# Side-chain replacements in a minibinder against HpxZ

A glutamate projects from a strand of the oxalurate catabolism protein HpxZ, offering a negative charge in a site otherwise rich in arginines and nonpolar side chains.

Target sequence: MSCTDLPVQSPLAKRKNPMVHTEINAPEVLQEMQAAFFRYEKALVENDVHVLDELFWNSVHTLRYGVAENLYGYAAIAEFRASRPAPALNRELVNTTITTYGQSFATANTEFRREQVHGRQSQTWIRTPEGWRIVAAHVSLMPTAT

The 68-residue minibinder meets this site mainly through its second and third helices and its C-terminus.

Starting binder sequence: NYISPDELRRRVRAADKAIKKGEDVYKELAFLLVYVENKLRAGPGGPEAEDLREILFAILSLMSAMLN

The predicted pose of the binder on its target:
């Protein structure tokens, strides 16, 4: 006898959530987010640390997992960039996918290649009053070919 | 074809110095990364594997700023 199969409260009586409006890739929102993403990529190519630091949201909650380091908080990220000058990055982006959800949330994902190295990165972006900013970032490498 | 752990370390240290001079060492680091990963995939014995993992981490540390 399965009493637990009997109705809980009516399914329609289960509480209401506030209505969530989630338009995916609204054209003007997507265009703005794409501009922010490629502004970041240009700064990587040019090693423009000022722009790289600007595009990370200045918050203790912002984080970045790099290939060899884990950085928690904006201050750690900015210090890492300032303490490790890098040569200009020259890489090919592959399968770049930028997606916006509603007006203020986005992910940007891409693979990249340079020489025998193949990797991928994921970024979580939010829209702030000052524009789009990265709040979480992760980069990792694929194993080299066998 | 064989590169000893001592020579691998020397090349990583040379790459580190070159980076500090503003030189682009990406091709060298990518080569060393591929070499070390292939050697580790072959399953070397304990001390050699430990050397190679230490060298791998050093390579990745240098490449990290150039990748993101």
């Amino acid at each position: 006898m399965s009493c637990t199969d009997l109705p809980v409260q009516s399914p329609l009586a289960k509480r209401k959530n506030p209505m969530v409006h989630t338009e995916i890739n609204a054209p003007e929102v997507l265009q703005e987010m794409q501009a922010a993403f490629f502004r970041y990529e240009k700064a990587l190519v040019e090693n423009d640390v000022h722009v790289l630091d600007e595009l990370f949201w200045n918050s203790v909650h912002t984080l970045r997992y790099g290939v060899a380091e884990n950085l928690y908080g904006y201050a750690a990220i900015a210090e890492f960039r300032a303490s490790r000058p890098a040569p200009a990055l020259n890489r090919e982006l592959v399968n770049t996918t930028i997606t916006t959800y509603g007006q203020s949330f986005a992910t940007a994902n891409t693979e990249f290649r340079r020489e025998q190295v193949h990797g991928r990165q994921s970024q979580t972006w939010i829209r702030t009053p000052e524009g789009w900013r990265i709040v979480a970032a992760h980069v990792s490498l694929m194993p080299t070919a066998t | 074809n064989y590169i000893s752990p001592d020579e691998l370390r020397r090349r990583v240290r040379a790459a580190d110095k070159a980076i500090k001079k503003g030189e682009d060492v990406y091709k060298e680091l990518a080569f060393l990364l591929v070499y070390v990963e292939n050697k580790l995939r072959a399953g070397p014995g304990g001390p050699e594997a430990e050397d190679l993992r230490e060298i791998l981490f050093a390579i990745l540390s240098l490449m990290s700023a150039m990748l993101n």

Every structure here is computed, and every verdict on binding is drawn from those models without any measurement. Each mutant is made from the incumbent, the best binder so far, and compared with it.

## Ser61→Glu

Binder Ser61, in helix 3, grazes target Ala68 and Arg84. What is your call on glutamate here: keep, cut, or indifferent?

Result: Indifferent; predicted binding is flat, and serine stays. Glutamate rests against target Ala68 but forms no salt bridge with Arg84, so its charge seems to go unused.

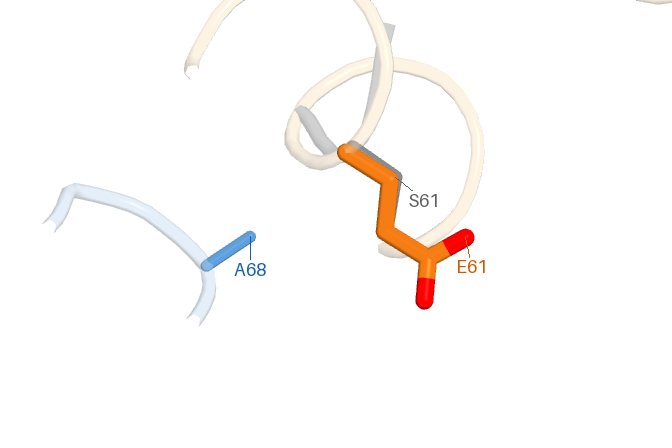
Ser61→Glu beside target Ala68, with the old side chain gray, the new one orange and target residues blue. These views use one predicted model apiece and draw its polar contacts as dashes; the text goes by what most predictions agree on, which may be fewer bonds.

## Ser64→Trp

Binder Ser64, in helix 3, lies against target Val67 and hydrogen-bonds to the strand glutamate, Glu69. What does tryptophan here mean for target engagement?

Result: Probably far weaker engagement. The mutant has no reliably modelled position on the target. The large indole ring plausibly cannot fit where serine sits.

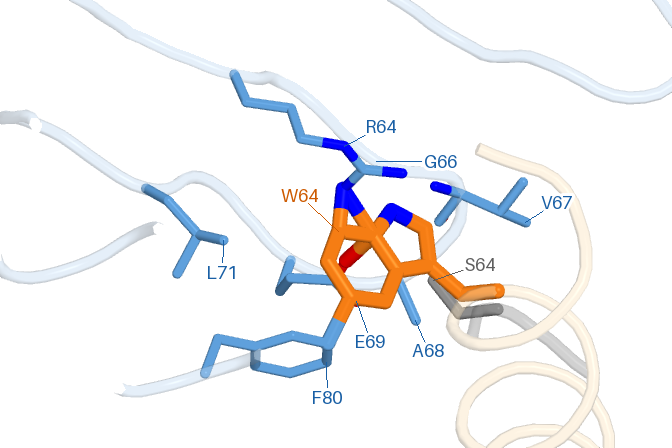
Ser64→Trp among target Arg64, Val67, Glu69 and Phe80.

## Ser64→Val + Leu67→Ile

A turn beyond Ser64 and its bond to target Glu69, binder Leu67 touches target Leu141 and hydrogen-bonds through its backbone to target Arg91. True or false: with valine at 64 and isoleucine at 67, the mutant would outperform the incumbent?

Result: False; it is predicted to underperform badly. No dependable complex emerges. Valine lacks serine's hydroxyl, and both new residues branch close to the backbone, which helices tend to disfavor. Either replacement could be responsible.

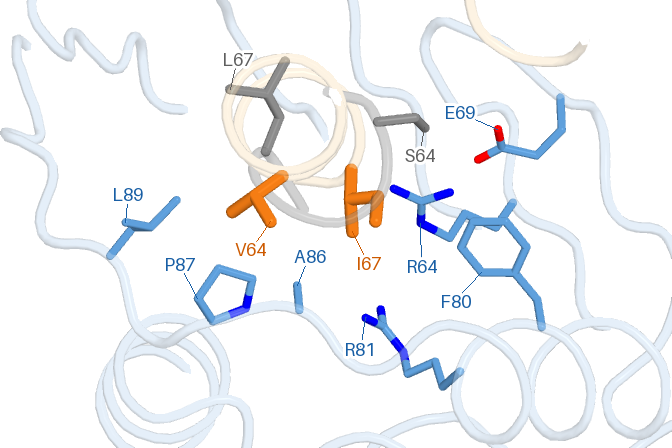
Ser64→Val + Leu67→Ile with target Arg64, Glu69, Phe80 and Leu89.

## Met63→Arg

Binder Met63, in helix 3, leans on target Val117. Would arginine make the binder better?

Result: Probably not; it looks far worse in the prediction, and its placement is uncertain. A likely cause is the cost of pressing a charge against a nonpolar valine.

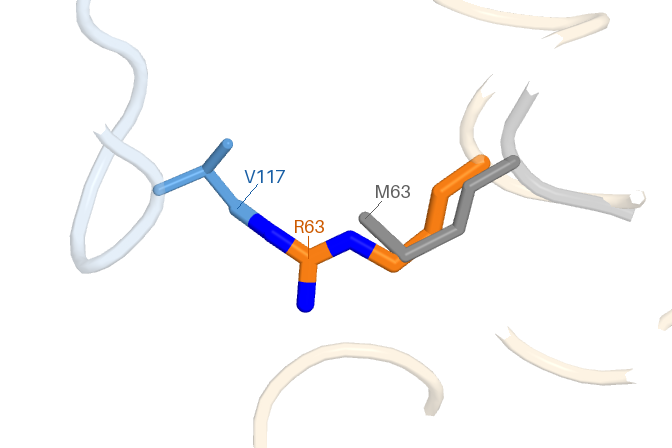
Met63→Arg beside target Val117.

## Ser64→Arg

Arginine replaces binder Ser64, which contacts target Val67 and the acidic Glu69. If this mutant were built, would it beat the incumbent?

Result: Probably not; it is expected to fall far short. The model settles on no trustworthy arrangement. As with tryptophan, bulk may be the trouble, despite the opposite charge nearby.

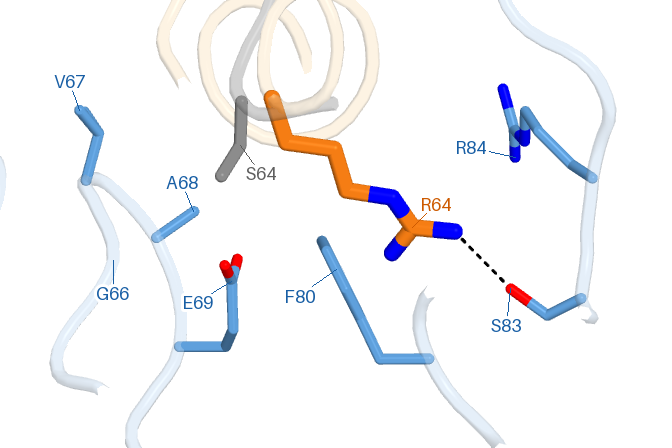
Ser64→Arg with target Val67, Glu69, Phe80 and Arg84.

## Arg41→Ala

Binder Arg41, in helix 2, only brushes the target's last residues, Thr144, Ala145 and Thr146. Does trimming it to alanine make a better binder?

Result: No, predicted binding is no different, and arginine stays. Alanine makes no lasting contact, which suggests that these light touches contribute little.

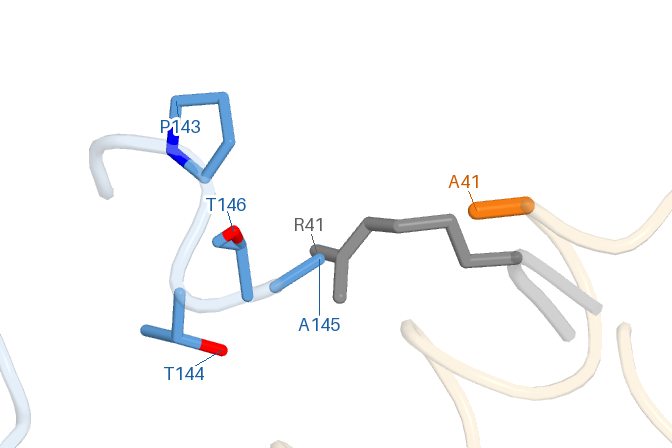
Arg41→Ala near target Pro143, Thr144, Ala145 and Thr146.

## Glu23→Pro

Binder Glu23, in the loop before helix 2, just reaches target Pro87. Make a call on proline: keep, cut, or indifferent?

Result: Indifferent; modelled binding is level, so proline is not carried forward. Binder Pro23 and Tyr26 now meet target Leu89, while binder Lys20 and Ala65 reach target Pro85 and Phe80, respectively. However, binder Asp24 loses its salt bridge to target Arg114, perhaps cancelling the gains.

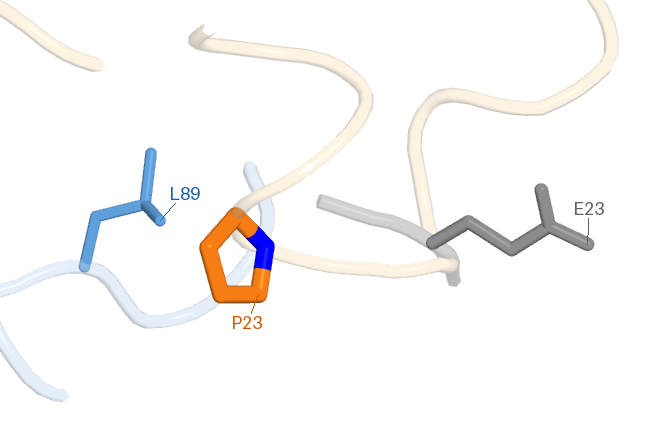
Glu23→Pro beside target Leu89, with the old binder laid onto the new pose.

## Ala30→Phe

Binder Ala30, in helix 2, sits lightly against target Glu115, Gln116 and Val117. What consequence for engagement do you predict from phenylalanine?

Result: Probably much weaker engagement. No convincing bound structure is found. The space beside alanine is presumably too shallow for an aromatic ring.

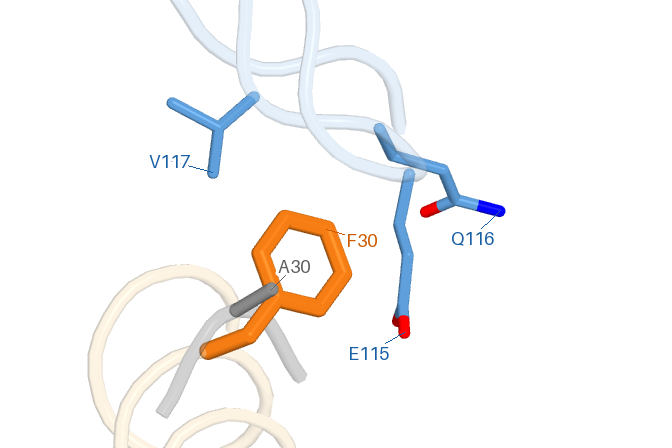
Ala30→Phe facing target Glu115, Gln116 and Val117.

## Tyr26→Phe

Binder Tyr26, early in helix 2, lies across target Arg114, Glu115 and Val117. True or false: the phenylalanine mutant would outperform the incumbent?

Result: True, it is predicted to bind better and becomes the incumbent. The ring keeps the same partners, and binder Asp24 gains contact with target Pro87. Only a hydroxyl is removed, so the benefit may come from no longer partly burying a polar group that has no hydrogen bond to the target.

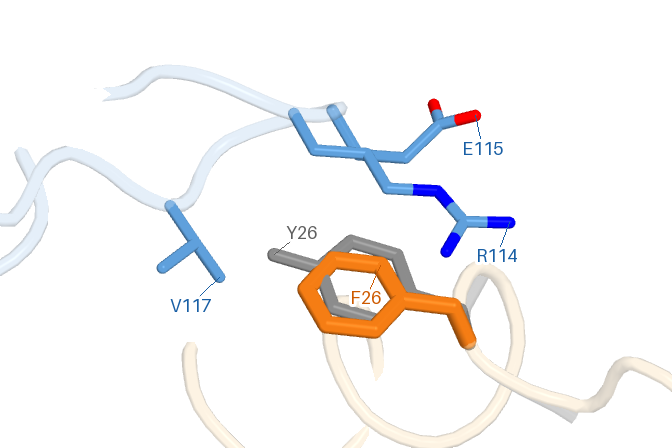
Tyr26→Phe against target Arg114, Glu115 and Val117.

## Asn68→Gly

The binder's last residue, Asn68, touches target Arg64 and Val139. Its side chain hydrogen-bonds to that arginine, and its backbone to both target Arg64 and Arg81. Would glycine make the binder better?

Result: Probably, yes; computed binding improves, and Gly68 joins Phe26 in the incumbent. The side-chain contacts vanish, and the backbone now bonds to target Tyr40 and Arg81. Glycine's flexibility may let the chain end settle more comfortably among these polar groups.

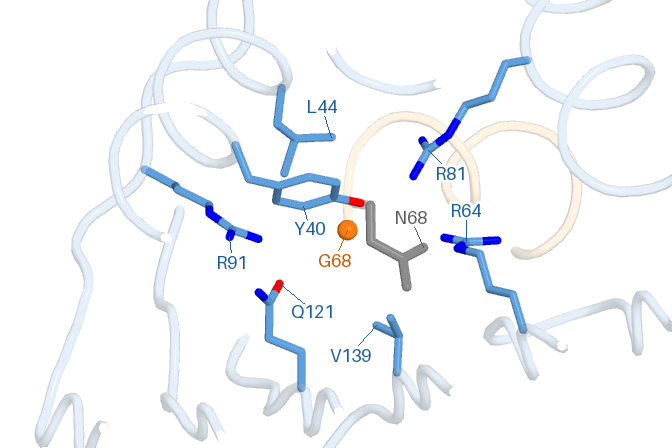
Asn68→Gly among target Tyr40, Arg64, Arg81 and Val139.

## Glu23→Asp

Binder Glu23 still skims target Pro87, and aspartate shortens it by one carbon. Once built, would this mutant beat the incumbent?

Result: Probably not; the two are predicted to be even, and glutamate stays. Aspartate makes the same faint contact, as might be expected at the rim of an interface.

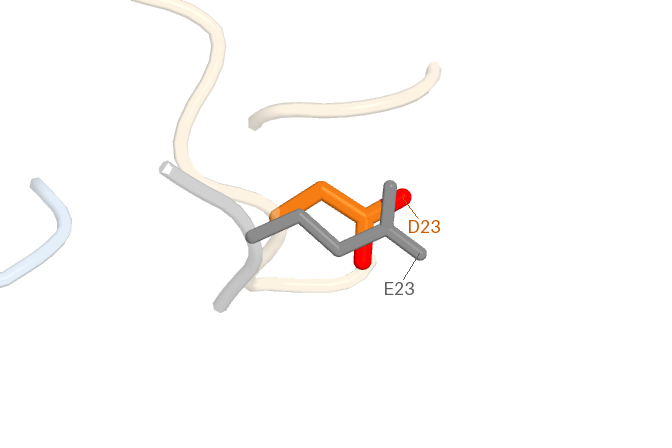
Glu23→Asp, with no target residue close enough to be drawn.

## Lys27→Arg

Binder Lys27, in helix 2, rests on target Glu115. Does arginine make this a better binder?

Result: No, it is about the same in the model and is not adopted. Arginine keeps the contact and adds a salt bridge to target Glu115. Such a pairing may only just repay the cost of shedding water and fixing a flexible side chain.

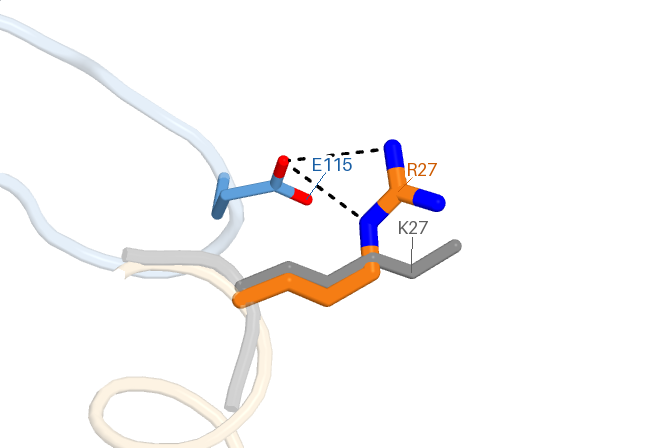
Lys27→Arg beside target Glu115.

## Lys27→Ala + Ala65→Pro

Binder Lys27 touches target Glu115, while binder Ala65, in helix 3, meets target Phe80 and Arg84. What is your call on alanine at 27 with proline at 65: keep, cut, or indifferent?

Result: Keep; predicted binding improves, and both enter the incumbent. Ala27 still touches target Glu115, now joined by binder Ala30. Pro65 retains target Phe80 but not Arg84. The shorter residue may let helix 2 approach more closely, or proline's ring may suit the aromatic surface. Neither replacement is tested alone, so neither can take the credit.

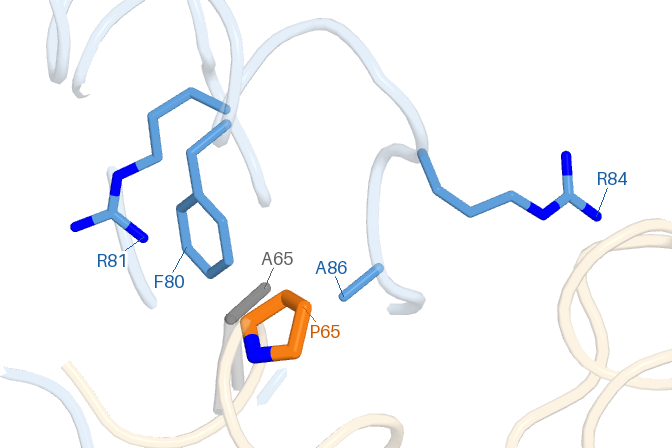
Ala65→Pro with target Phe80, Arg81, Arg84 and Ala86.

## Ser64→Arg beside Pro65

In this incumbent, binder Ser64 keeps its hydrogen bond to target Glu69. How do you predict arginine affects engagement in this setting?

Result: Probably far weaker engagement. The new arginine forms a salt bridge with target Glu69 and lies on target Phe80, and the backbone of binder Gly68 gains a bond to target Arg64. Yet binder Pro65 loses Phe80, and binder Phe57 loses target Ala68. The long side chain appears to make its contacts at its neighbors' expense.

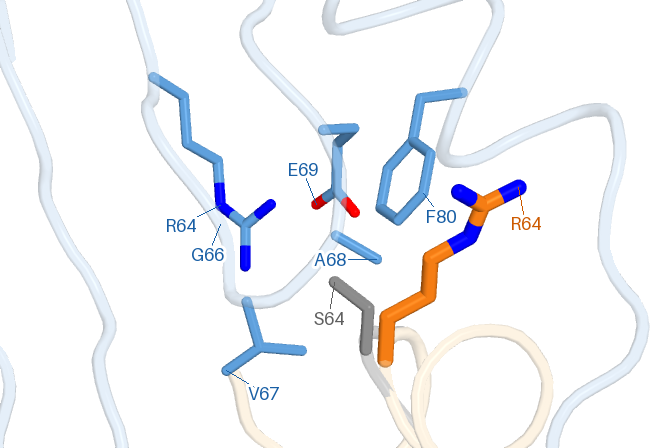
Ser64→Arg among target Arg64, Ala68, Glu69 and Phe80.

## Ile19→Leu

Binder Ile19, in helix 1, has only glancing contact with target Arg84 and Pro87. True or false: the leucine mutant would outperform the incumbent?

Result: False; the two are expected to tie, and isoleucine stays. Leucine sits more firmly on target Pro87, but this peripheral contact seems to add little.

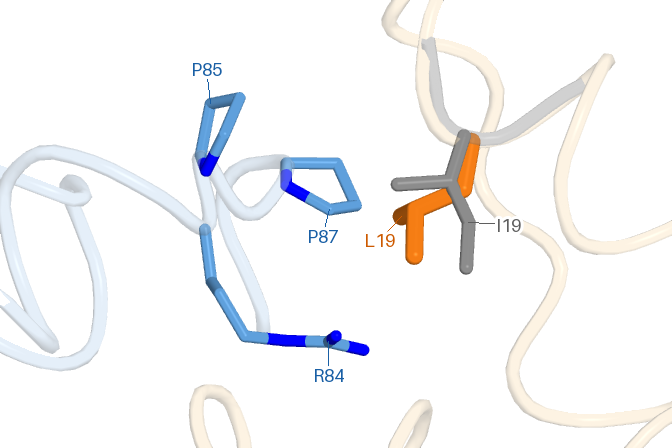
Ile19→Leu near target Arg84, Pro85 and Pro87.

## Asn38→Ser

Binder Asn38, in helix 2, scarcely reaches target Thr146. Would serine make the binder better?

Result: Probably not; predicted binding looks unchanged, and asparagine stays. Serine has no persistent target partner. As with Arg41→Ala, a light touch on the target's tail appears dispensable.

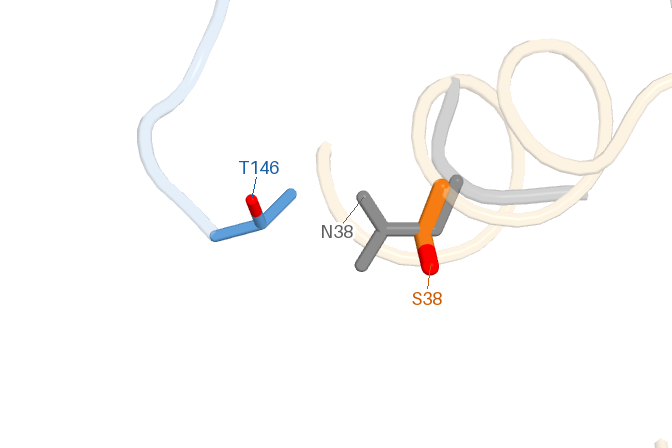
Asn38→Ser near target Thr146.

## Ser64→Asn + Met66→Leu

In binder helix 3, Ser64 bonds to target Glu69 and Met66 rests on target Pro87. Assuming a mutant with asparagine at 64 and leucine at 66 were built, would it beat the incumbent?

Result: Probably not; it is predicted to fall far short. Asn64 hydrogen-bonds to target Arg64, Glu69 and the Val67 backbone, and presses against target Gly66 and Val67. Leu66 shifts to target Ala86. These richer contacts do not explain the loss. Crowding at binder position 64 would fit the other mutants there, but the leucine may also be responsible.

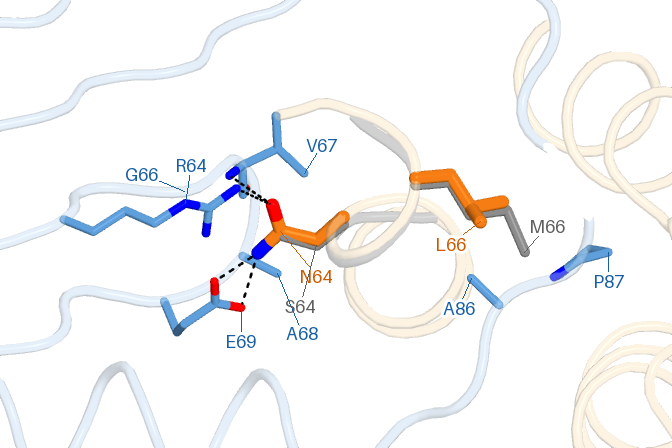
Ser64→Asn + Met66→Leu with target Arg64, Val67, Glu69, Ala86 and Pro87.

## Tyr26→Phe + Lys27→Ala + Ala65→Pro + Asn68→Gly

The best design in the series carries these four replacements. It is predicted to bind far better than the starting binder, and its interface is modelled with confidence.

Final binder sequence: NYISPDELRRRVRAADKAIKKGEDVFAELAFLLVYVENKLRAGPGGPEAEDLREILFAILSLMSPMLG

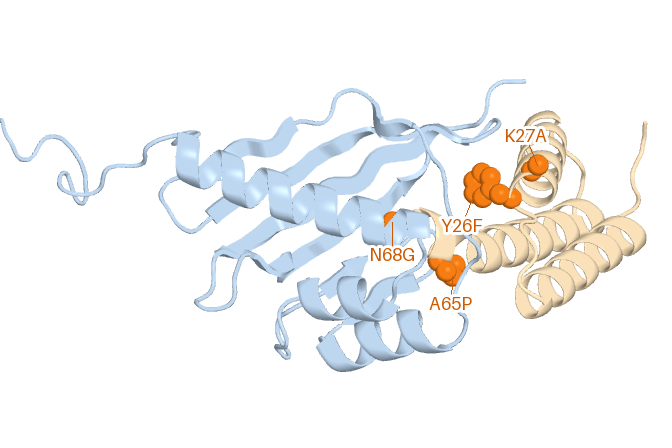
The final complex, with the target pale blue, the binder pale orange and side chains that differ from the start as orange spheres.

## What HpxZ wants from a binder

Along binder helix 2, the predictions favor phenylalanine over tyrosine at 26, against target Arg114, Glu115 and Val117, and a small residue at 30. Alanine at 27 is favored together with proline at 65, which meets target Phe80. Binder Asp24 pairs with target Arg114, and binder Leu33, Val34 and Glu37 hold target Thr144, though no mutant tests these positions.

Along helix 3, the models favor a small serine at 64, bonded to target Glu69, amid nonpolar residues. Binder Phe57 and Leu60 cover target Ala68 and Val67, binder Met66 meets target Pro87, and binder Leu67 reaches target Val67, Phe112 and Leu141. At the binder's end, glycine is preferred, offering its backbone to target Tyr40 and Arg81.

The replacements tried at binder positions 19, 23, 38, 41 and 61 leave predicted binding about level. The predictions argue against an aromatic ring at 30, arginine at 63, and larger side chains at 64, even one that gains a salt bridge.